The starting design was a helical minibinder of 92 residues, seated with its fourth and fifth helices against an archaeal HicA family toxin from a type II toxin-antitoxin system.

The target sequence: MSRLVPLNYGKVIKALSKIGYVVNHQRGSHLVMYPENKDKYVSLFRNRNPEYMVVVPAHKPIGRGMVRTIISEIALSVEEFSQLL

The starting binder: MSEEEIIELAKDENIEELAEALEEQSDDVVDKLLEKFAKKFKDNPEILELVPYYLLKFSVEAENEGDEKARKRLDKLYKKAKKIFDKVMKSQ

Predicted structure:
Amino acid sequence: MSRLVPLNYGKVIKALSKIGYVVNHQRGSHLVMYPENKDKYVSLFRNRNPEYMVVVPAHKPIGRGMVRTIISEIALSVEEFSQLL
Amino acid sequence: MSEEEIIELAKDENIEELAEALEEQSDDVVDKLLEKFAKKFKDNPEILELVPYYLLKFSVEAENEGDEKARKRLDKLYKKAKKIFDKVMKSQ
């Protein structure tokens, strides 16, 4: 259940959108995301300090290590992130 | 910081600090370090991928702070690191 697999970047973008992040722009092969609606994050996860800006590689797939790095930057556990997939 | 010390940061999974250390080095030193790093970690693409990731992140942070000099430097380093990472992935 808490075990990560490689994910296409579209799935990661979709999961992050459920907690209020949106793609702002792209630099090279990386997407820059910012929170448009911080209320979505707070409604699901309280007392956290997620990064304001999150970068997502536009890869199919994003490897397990990079997915884990992104999850930690948004201050979630693997299990919590998996609920957003 | 010496070349060997910078490479040792990767072994300790201090990739964010490694990316910061590259910003302070000359272009010639950066090129040598990135080639050494790519050779050493060619079988660990997850480590190689984190270097351009953090450099891009730092470049965007510098832009948001209005530090155009840092933004330009970090963007250049991002492109150097990304080129080497992509080359290693293609030679697989």
């Amino acid at each position: 259940m808490s075990r990560l697999v490689p994910l296409n970047y579209g799935k990661v973008i979709k999961a992050l959108s459920k907690i209020g992040y949106v793609v702002n722009h792209q630099r090279g092969s990386h997407l820059v995301m910012y929170p448009e609606n911080k209320d979505k994050y707070v409604s699901l996860f309280r007392n956290r300090n997620p990064e304001y800006m999150v970068v997502v590689p536009a890869h199919k797939p994003i490897g397990r290590g990079m997915v884990r790095t992104i999850i930690s930057e948004i201050a979630l556990s693997v299990e919590e992130f998996s609920q957003l997939l | 910081m010496s070349e060997e010390e910078i490479i040792e940061l990767a072994k300790d999974e201090n990739i964010e600090e490694l990316a910061e250390a590259l910003e302070e080095q000359s272009d010639d030193v950066v090129d040598k370090l990135l080639e050494k790093f790519a050779k050493k970690f060619k079988d660990n693409p997850e480590i190689l991928e984190l270097v351009p990731y953090y450099l891009l992140k730092f470049s965007v942070e510098a832009e948001n702070e209005g530090d155009e000099k840092a933004r330009k430097r970090l963007d250049k380093l991002y492109k150097k690191a990304k080129k080497i990472f992509d080359k290693v992935m293609k030679s697989q």

Along helix 4, binder Leu50 and Tyr53 lay against the target helix carrying Met66, Thr69 and Glu73. Binder Leu56 and Val60 covered the target's strands, while Lys57 paired with target Glu51 and Glu73, and Glu63 with target Arg27. From helix 5, Tyr78 and Lys82 reached target His30 and Ser29. Every structure and every effect on binding here came from computation, with nothing measured.

We began with binder Leu56 to Val, which ranked about level with the parent sequence, meaning the best design so far. The shorter side chain still met target Arg27 and His30 and also touched Val55, while binder Tyr53 lost its hydrogen bond to the target backbone. Either aliphatic residue seemed to fit, and the mutation was not kept.

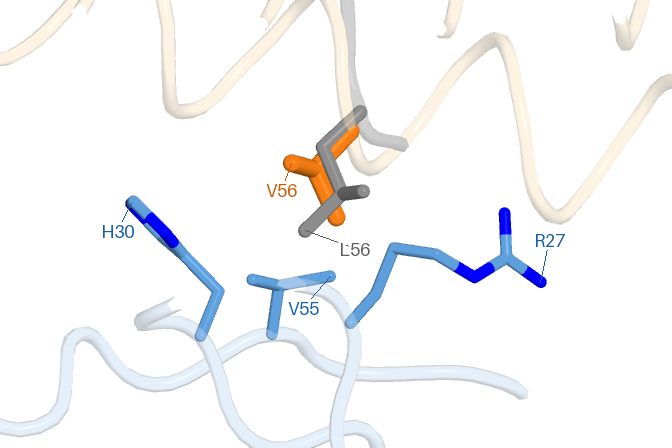
Binder Leu56 to Val beside target Arg27, His30 and Val55, with the old side chain gray, the new one orange and target residues blue. These views use one predicted model apiece and draw its polar contacts as dashes; only those that persist from model to model count as bonds in the text.

Tyr53 to Trp together with Arg71 to Gln was predicted to bind better, and became the parent sequence. Trp53 gave up a hydrogen bond to target Glu73, kept the one to the Val55 backbone, and spread onto Pro57 and Thr69. Binder Lys57 lost contacts, including its salt bridge to target Glu51, and position 71 only grazed target Arg27 with either residue. The broader ring may have buried more surface, and glutamine may have eased charge repulsion, but the effects were not separated.

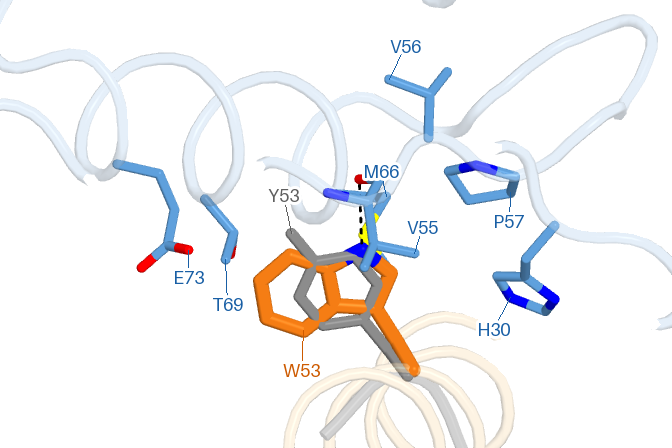
Binder Tyr53 to Trp with target Val55, Pro57, Met66, Thr69 and Glu73.

Asn64 to Lys ranked lower. Asparagine had formed a hydrogen bond with target Tyr34, whereas lysine rested against target Tyr52. That contact was probably a poor substitute for a short, well-placed polar bond, and Asn64 stayed.

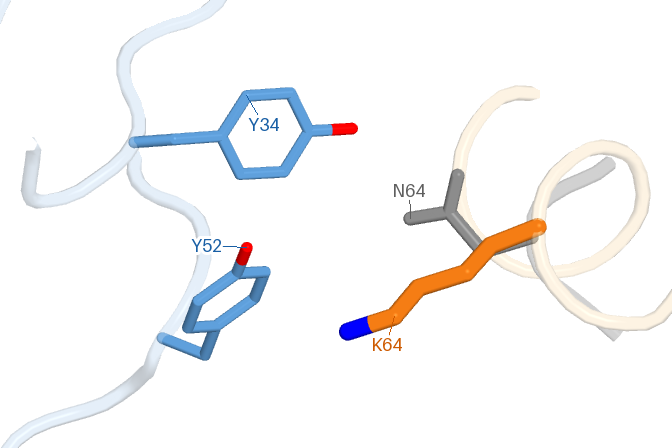
Binder Asn64 to Lys with target Tyr34 and Tyr52.

Combining Phe37 to Leu with Leu56 to Val gave a mutant that ranked higher, and both mutations were carried forward. Position 37, in helix 3, had no lasting contact with the target before or after, and Val56 stayed against target Arg27 and His30. That arginine gained a hydrogen bond from binder Ser59 and a salt bridge from binder Asp75. Since valine alone had been neutral, Leu37 may have adjusted the binder's internal packing, although the parent sequence had also changed in between.

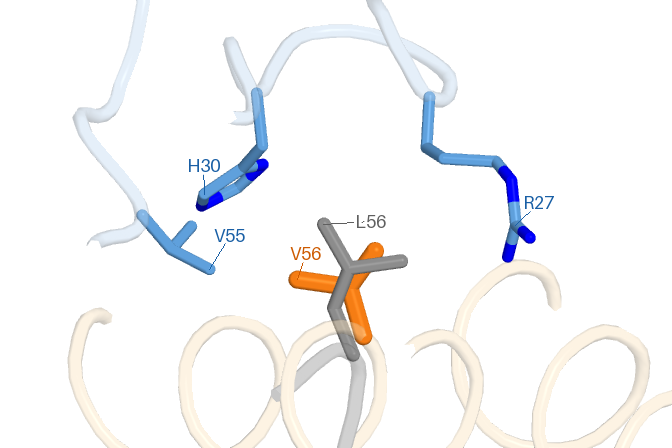
Binder Leu56 to Val with target Arg27, His30 and Val55.

With Glu63 to Arg, the binder was predicted to bind far worse. A salt bridge to target Arg27 gave way to two positive charges side by side. Turning attraction into repulsion was the likely cause, and the glutamate was retained.

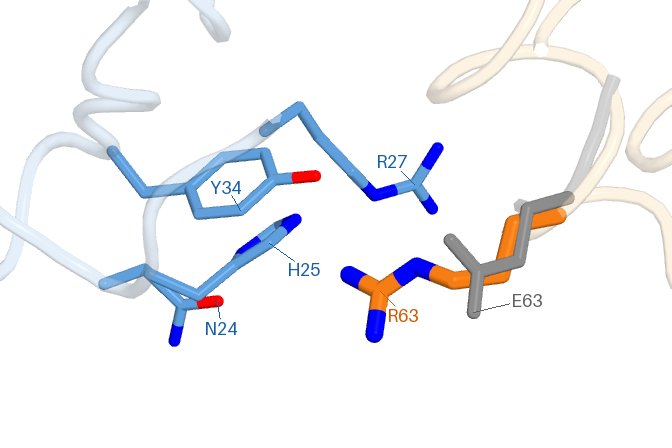
Binder Glu63 to Arg with target Asn24, His25, Arg27 and Tyr34.

Pro52 to Ala ranked higher and entered the parent sequence. Neither residue held a contact with the target, but nearby, binder Glu46 reached target Gly63 and Arg64, and binder Glu49 gained a hydrogen bond to target His59. Proline cannot donate a helical backbone hydrogen bond, so alanine plausibly let this end of helix 4 settle into a better shape.

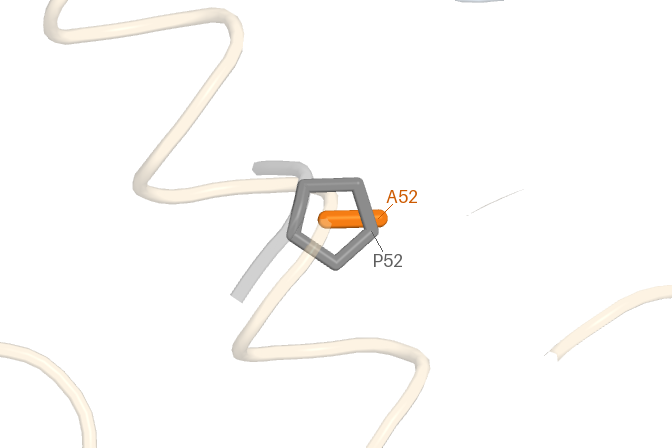
Binder Pro52 to Ala, with no target residue near enough to be drawn.

Lys57 to Tyr ranked far lower and was discarded. Lysine had lain across target Val55 and formed a salt bridge with Glu73. The mutant could not be placed reliably on the target, so its contacts were unknown. Losing the charge pair and adding a rigid ring were both possible causes.

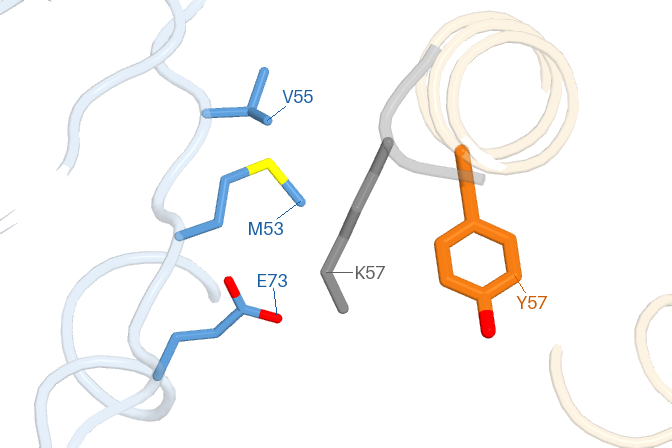
Binder Lys57 to Tyr, laid onto the earlier design's pose, with target Met53, Val55 and Glu73.

Leu50 to Tyr with Tyr54 to Ser left the ranking essentially unchanged. Tyr50 kept target Met66 but let go of Thr69, and Ser54 lost the old tyrosine's faint contact with that threonine. Binder Glu49 shifted from target Gly63 and Met66 toward His30 and Pro57. The gains and losses may have offset each other, and neither mutation was adopted.

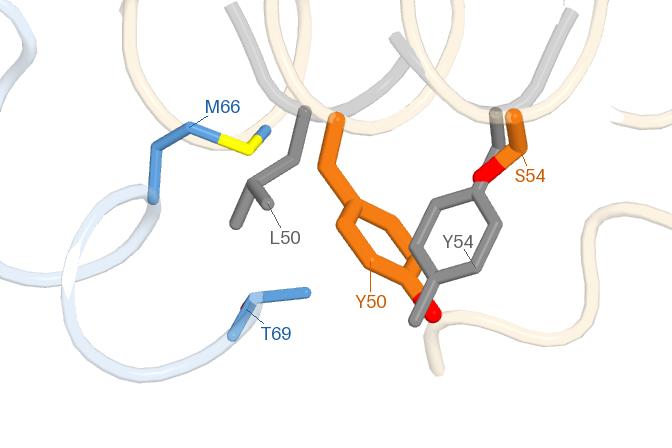
Binder Leu50 to Tyr and Tyr54 to Ser with target Met66 and Thr69.

For Glu49 to Gln with Lys82 to Asn, predicted binding was about the same. Gln49 preserved the hydrogen bond to target His59 and the contact with Met66, though not the bond to the Gly63 backbone. Asn82 still bonded to target Ser29 but no longer touched His30. Hydrogen bonding perhaps mattered more than charge at these sites. The parent sequence stood.

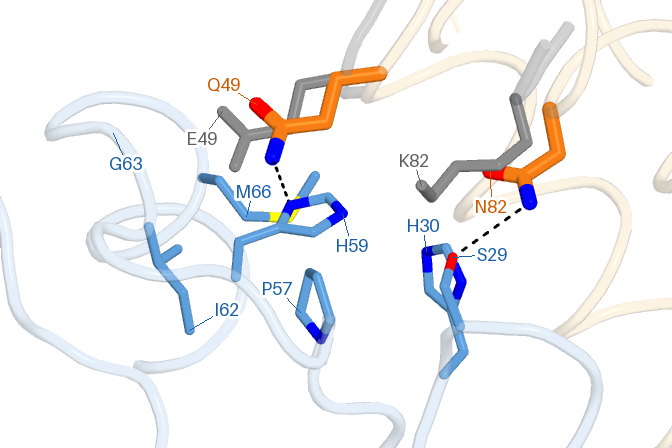
Binder Glu49 to Gln and Lys82 to Asn with target Ser29, His30, His59, Gly63 and Met66.

A mutant carrying Glu49 to Ile and Val60 to Glu was predicted to bind far worse and was dropped. No dependable binding arrangement emerged for it. An isoleucine side chain could not have made Glu49's hydrogen bonds to target His59 and Gly63, and Glu60 put a charge where valine had covered the hydrophobic target residues Val32 and Met53. Either could have been responsible.

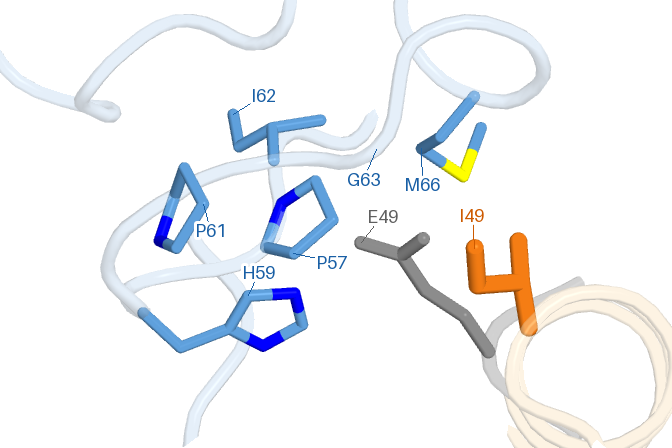
Binder Glu49 to Ile, laid onto the earlier design's pose, with target Pro57, His59, Gly63 and Met66.

Leu50 to Pro ranked lower, so leucine remained. Proline touched target Met66 but not Thr69, and binder Glu46 came away from target Gly63 through Gly65. Because the Tyr50 mutant had lost Thr69 without a net penalty, distortion of helix 4 by proline seemed the likelier explanation.

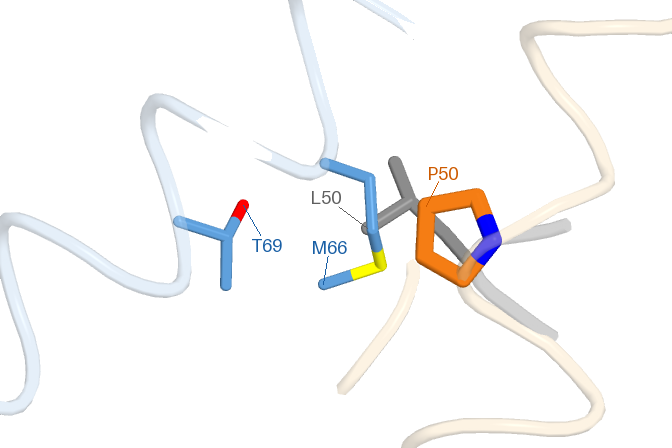
Binder Leu50 to Pro with target Met66 and Thr69.

Glu46 to Gly was predicted to bind better, and it joined the parent sequence. Glutamate had touched target Gly63 and formed hydrogen bonds to the backbone of Arg64 and Gly65, while glycine made no persistent contact. The contacts did not explain this gain.

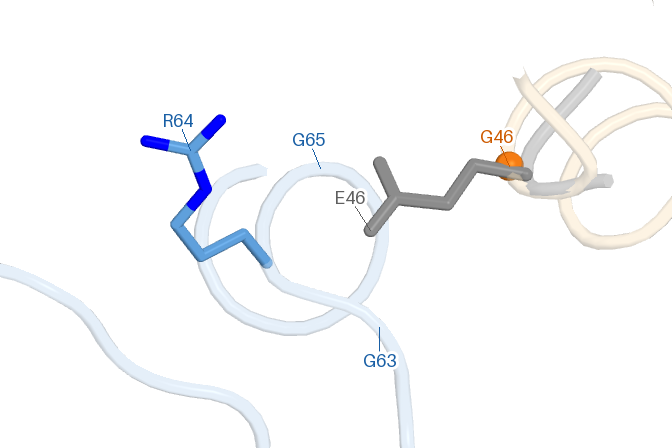
Binder Glu46 to Gly with target Gly63, Arg64 and Gly65.

Lys57 to Arg plus Tyr78 to Trp ranked far lower. Arg57 kept the salt bridge to target Glu73 but moved from Val55 to Met53. Tyr78 had made hydrogen bonds with target Ser29, His30 and the Arg27 backbone; tryptophan lay against the same stretch without them, and binder Lys82 lost its bond to target Ser29 too. The missing polar network was a plausible cause, though Arg57 could have contributed. Both mutations were set aside.

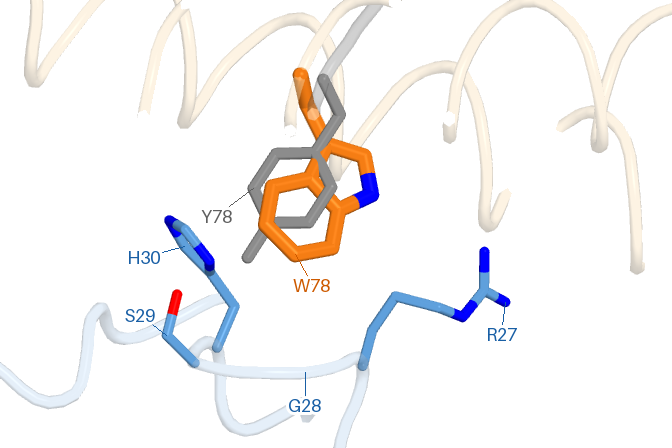
Binder Tyr78 to Trp with target Arg27, Gly28, Ser29 and His30.

When Glu49 to Leu was paired with Gln71 to Arg, predicted binding was far worse, and neither was kept. Leucine nestled against target Pro57, His59 and Met66 but forfeited the hydrogen bonds to His59 and Gly63. Arg71 brought a positive charge close to target Arg27. Lost bonds, repulsion or both may have accounted for the fall.

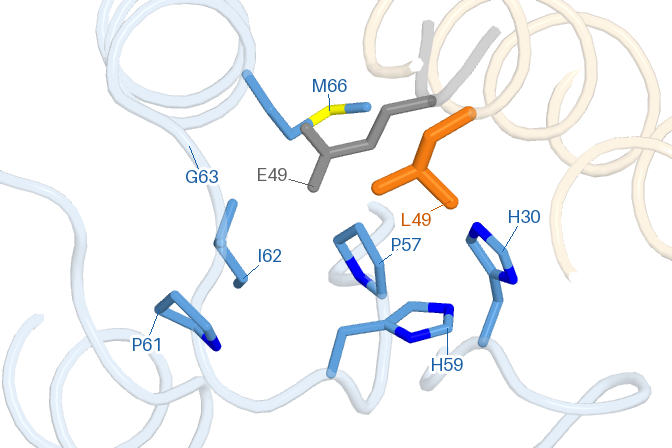
Binder Glu49 to Leu with target Pro57, His59, Gly63 and Met66.

Val60 to His ranked far below the parent sequence. Histidine retained valine's contacts with target Arg27, Val32 and Met53 and added His25. Around it, however, binder Glu61 left target Met53, and binder Asn64 and Tyr78 lost their hydrogen bonds to target Tyr34 and the Arg27 backbone, respectively. The larger, more polar ring apparently disturbed a snug hydrophobic site, and valine stayed.

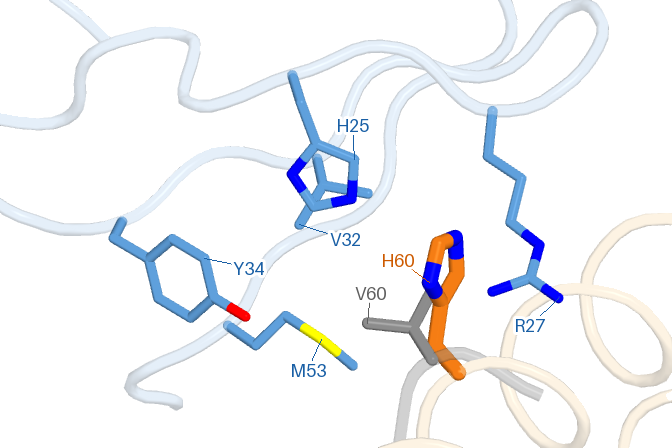
Binder Val60 to His with target His25, Arg27, Val32, Tyr34 and Met53.

Val56 to Tyr with Tyr78 to Glu was predicted to bind far worse and was not carried forward. Tyr56 added contacts with target Val32 and Val55 and bonded to the Arg27 backbone, while binder Val60 lost touch with target Arg27 and Val32. Of the old tyrosine's network, Glu78 kept only a hydrogen bond to target Ser29. Crowding at position 56 and the missing ring at 78 may both have mattered.

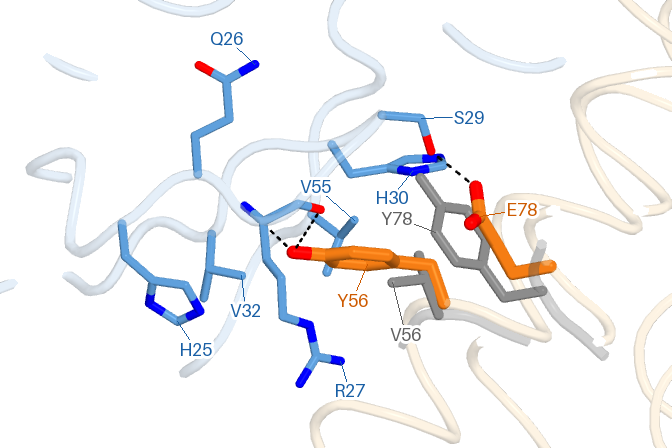
Binder Val56 to Tyr and Tyr78 to Glu with target Arg27, Ser29, His30, Val32 and Val55.

The best design overall carried Phe37 to Leu, Glu46 to Gly, Pro52 to Ala, Tyr53 to Trp, Leu56 to Val and Arg71 to Gln. It ranked far higher than the starting design, and its interface was predicted with confidence.

Its sequence: MSEEEIIELAKDENIEELAEALEEQSDDVVDKLLEKLAKKFKDNPGILELVAWYLVKFSVEAENEGDEKAQKRLDKLYKKAKKIFDKVMKSQ

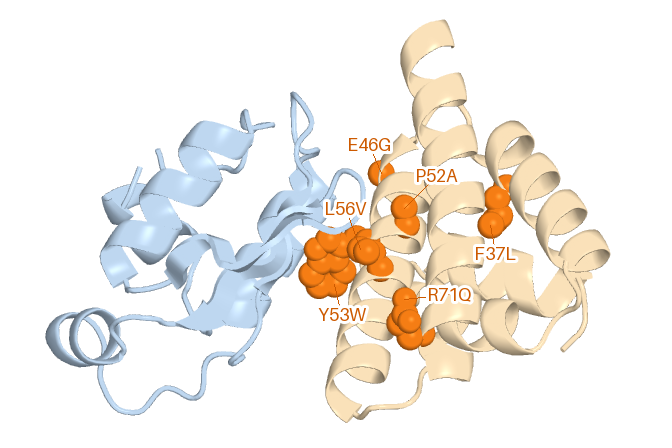
The whole final complex, with the target pale blue, the binder pale orange and side chains that differ from the start as orange spheres.

So what did this target want from a binder? The predictions favored a hydrophobic strip along helix 4: Leu50 and a broad aromatic at 53 over target Met66 and Thr69, a modest aliphatic residue at 56, and a compact valine at 60 against target Val32 and Met53. Around it they favored matched charges, with Lys57 facing target Glu73, and Glu63 and Asp75 facing target Arg27. They also favored hydrogen bonds from Asn64 to target Tyr34 and, on the evidence of paired mutations, from Glu or Gln at 49 to target His59 and from Tyr78 to the target's Arg27 to His30 turn.

The modelled results argued against positive charge near target Arg27, proline at binder positions 50 or 52, tyrosine at 57, and bulky or polar residues at 60. Extra contacts did not guarantee a higher rank, and Ala52 and Gly46 each improved predicted binding without holding the target themselves.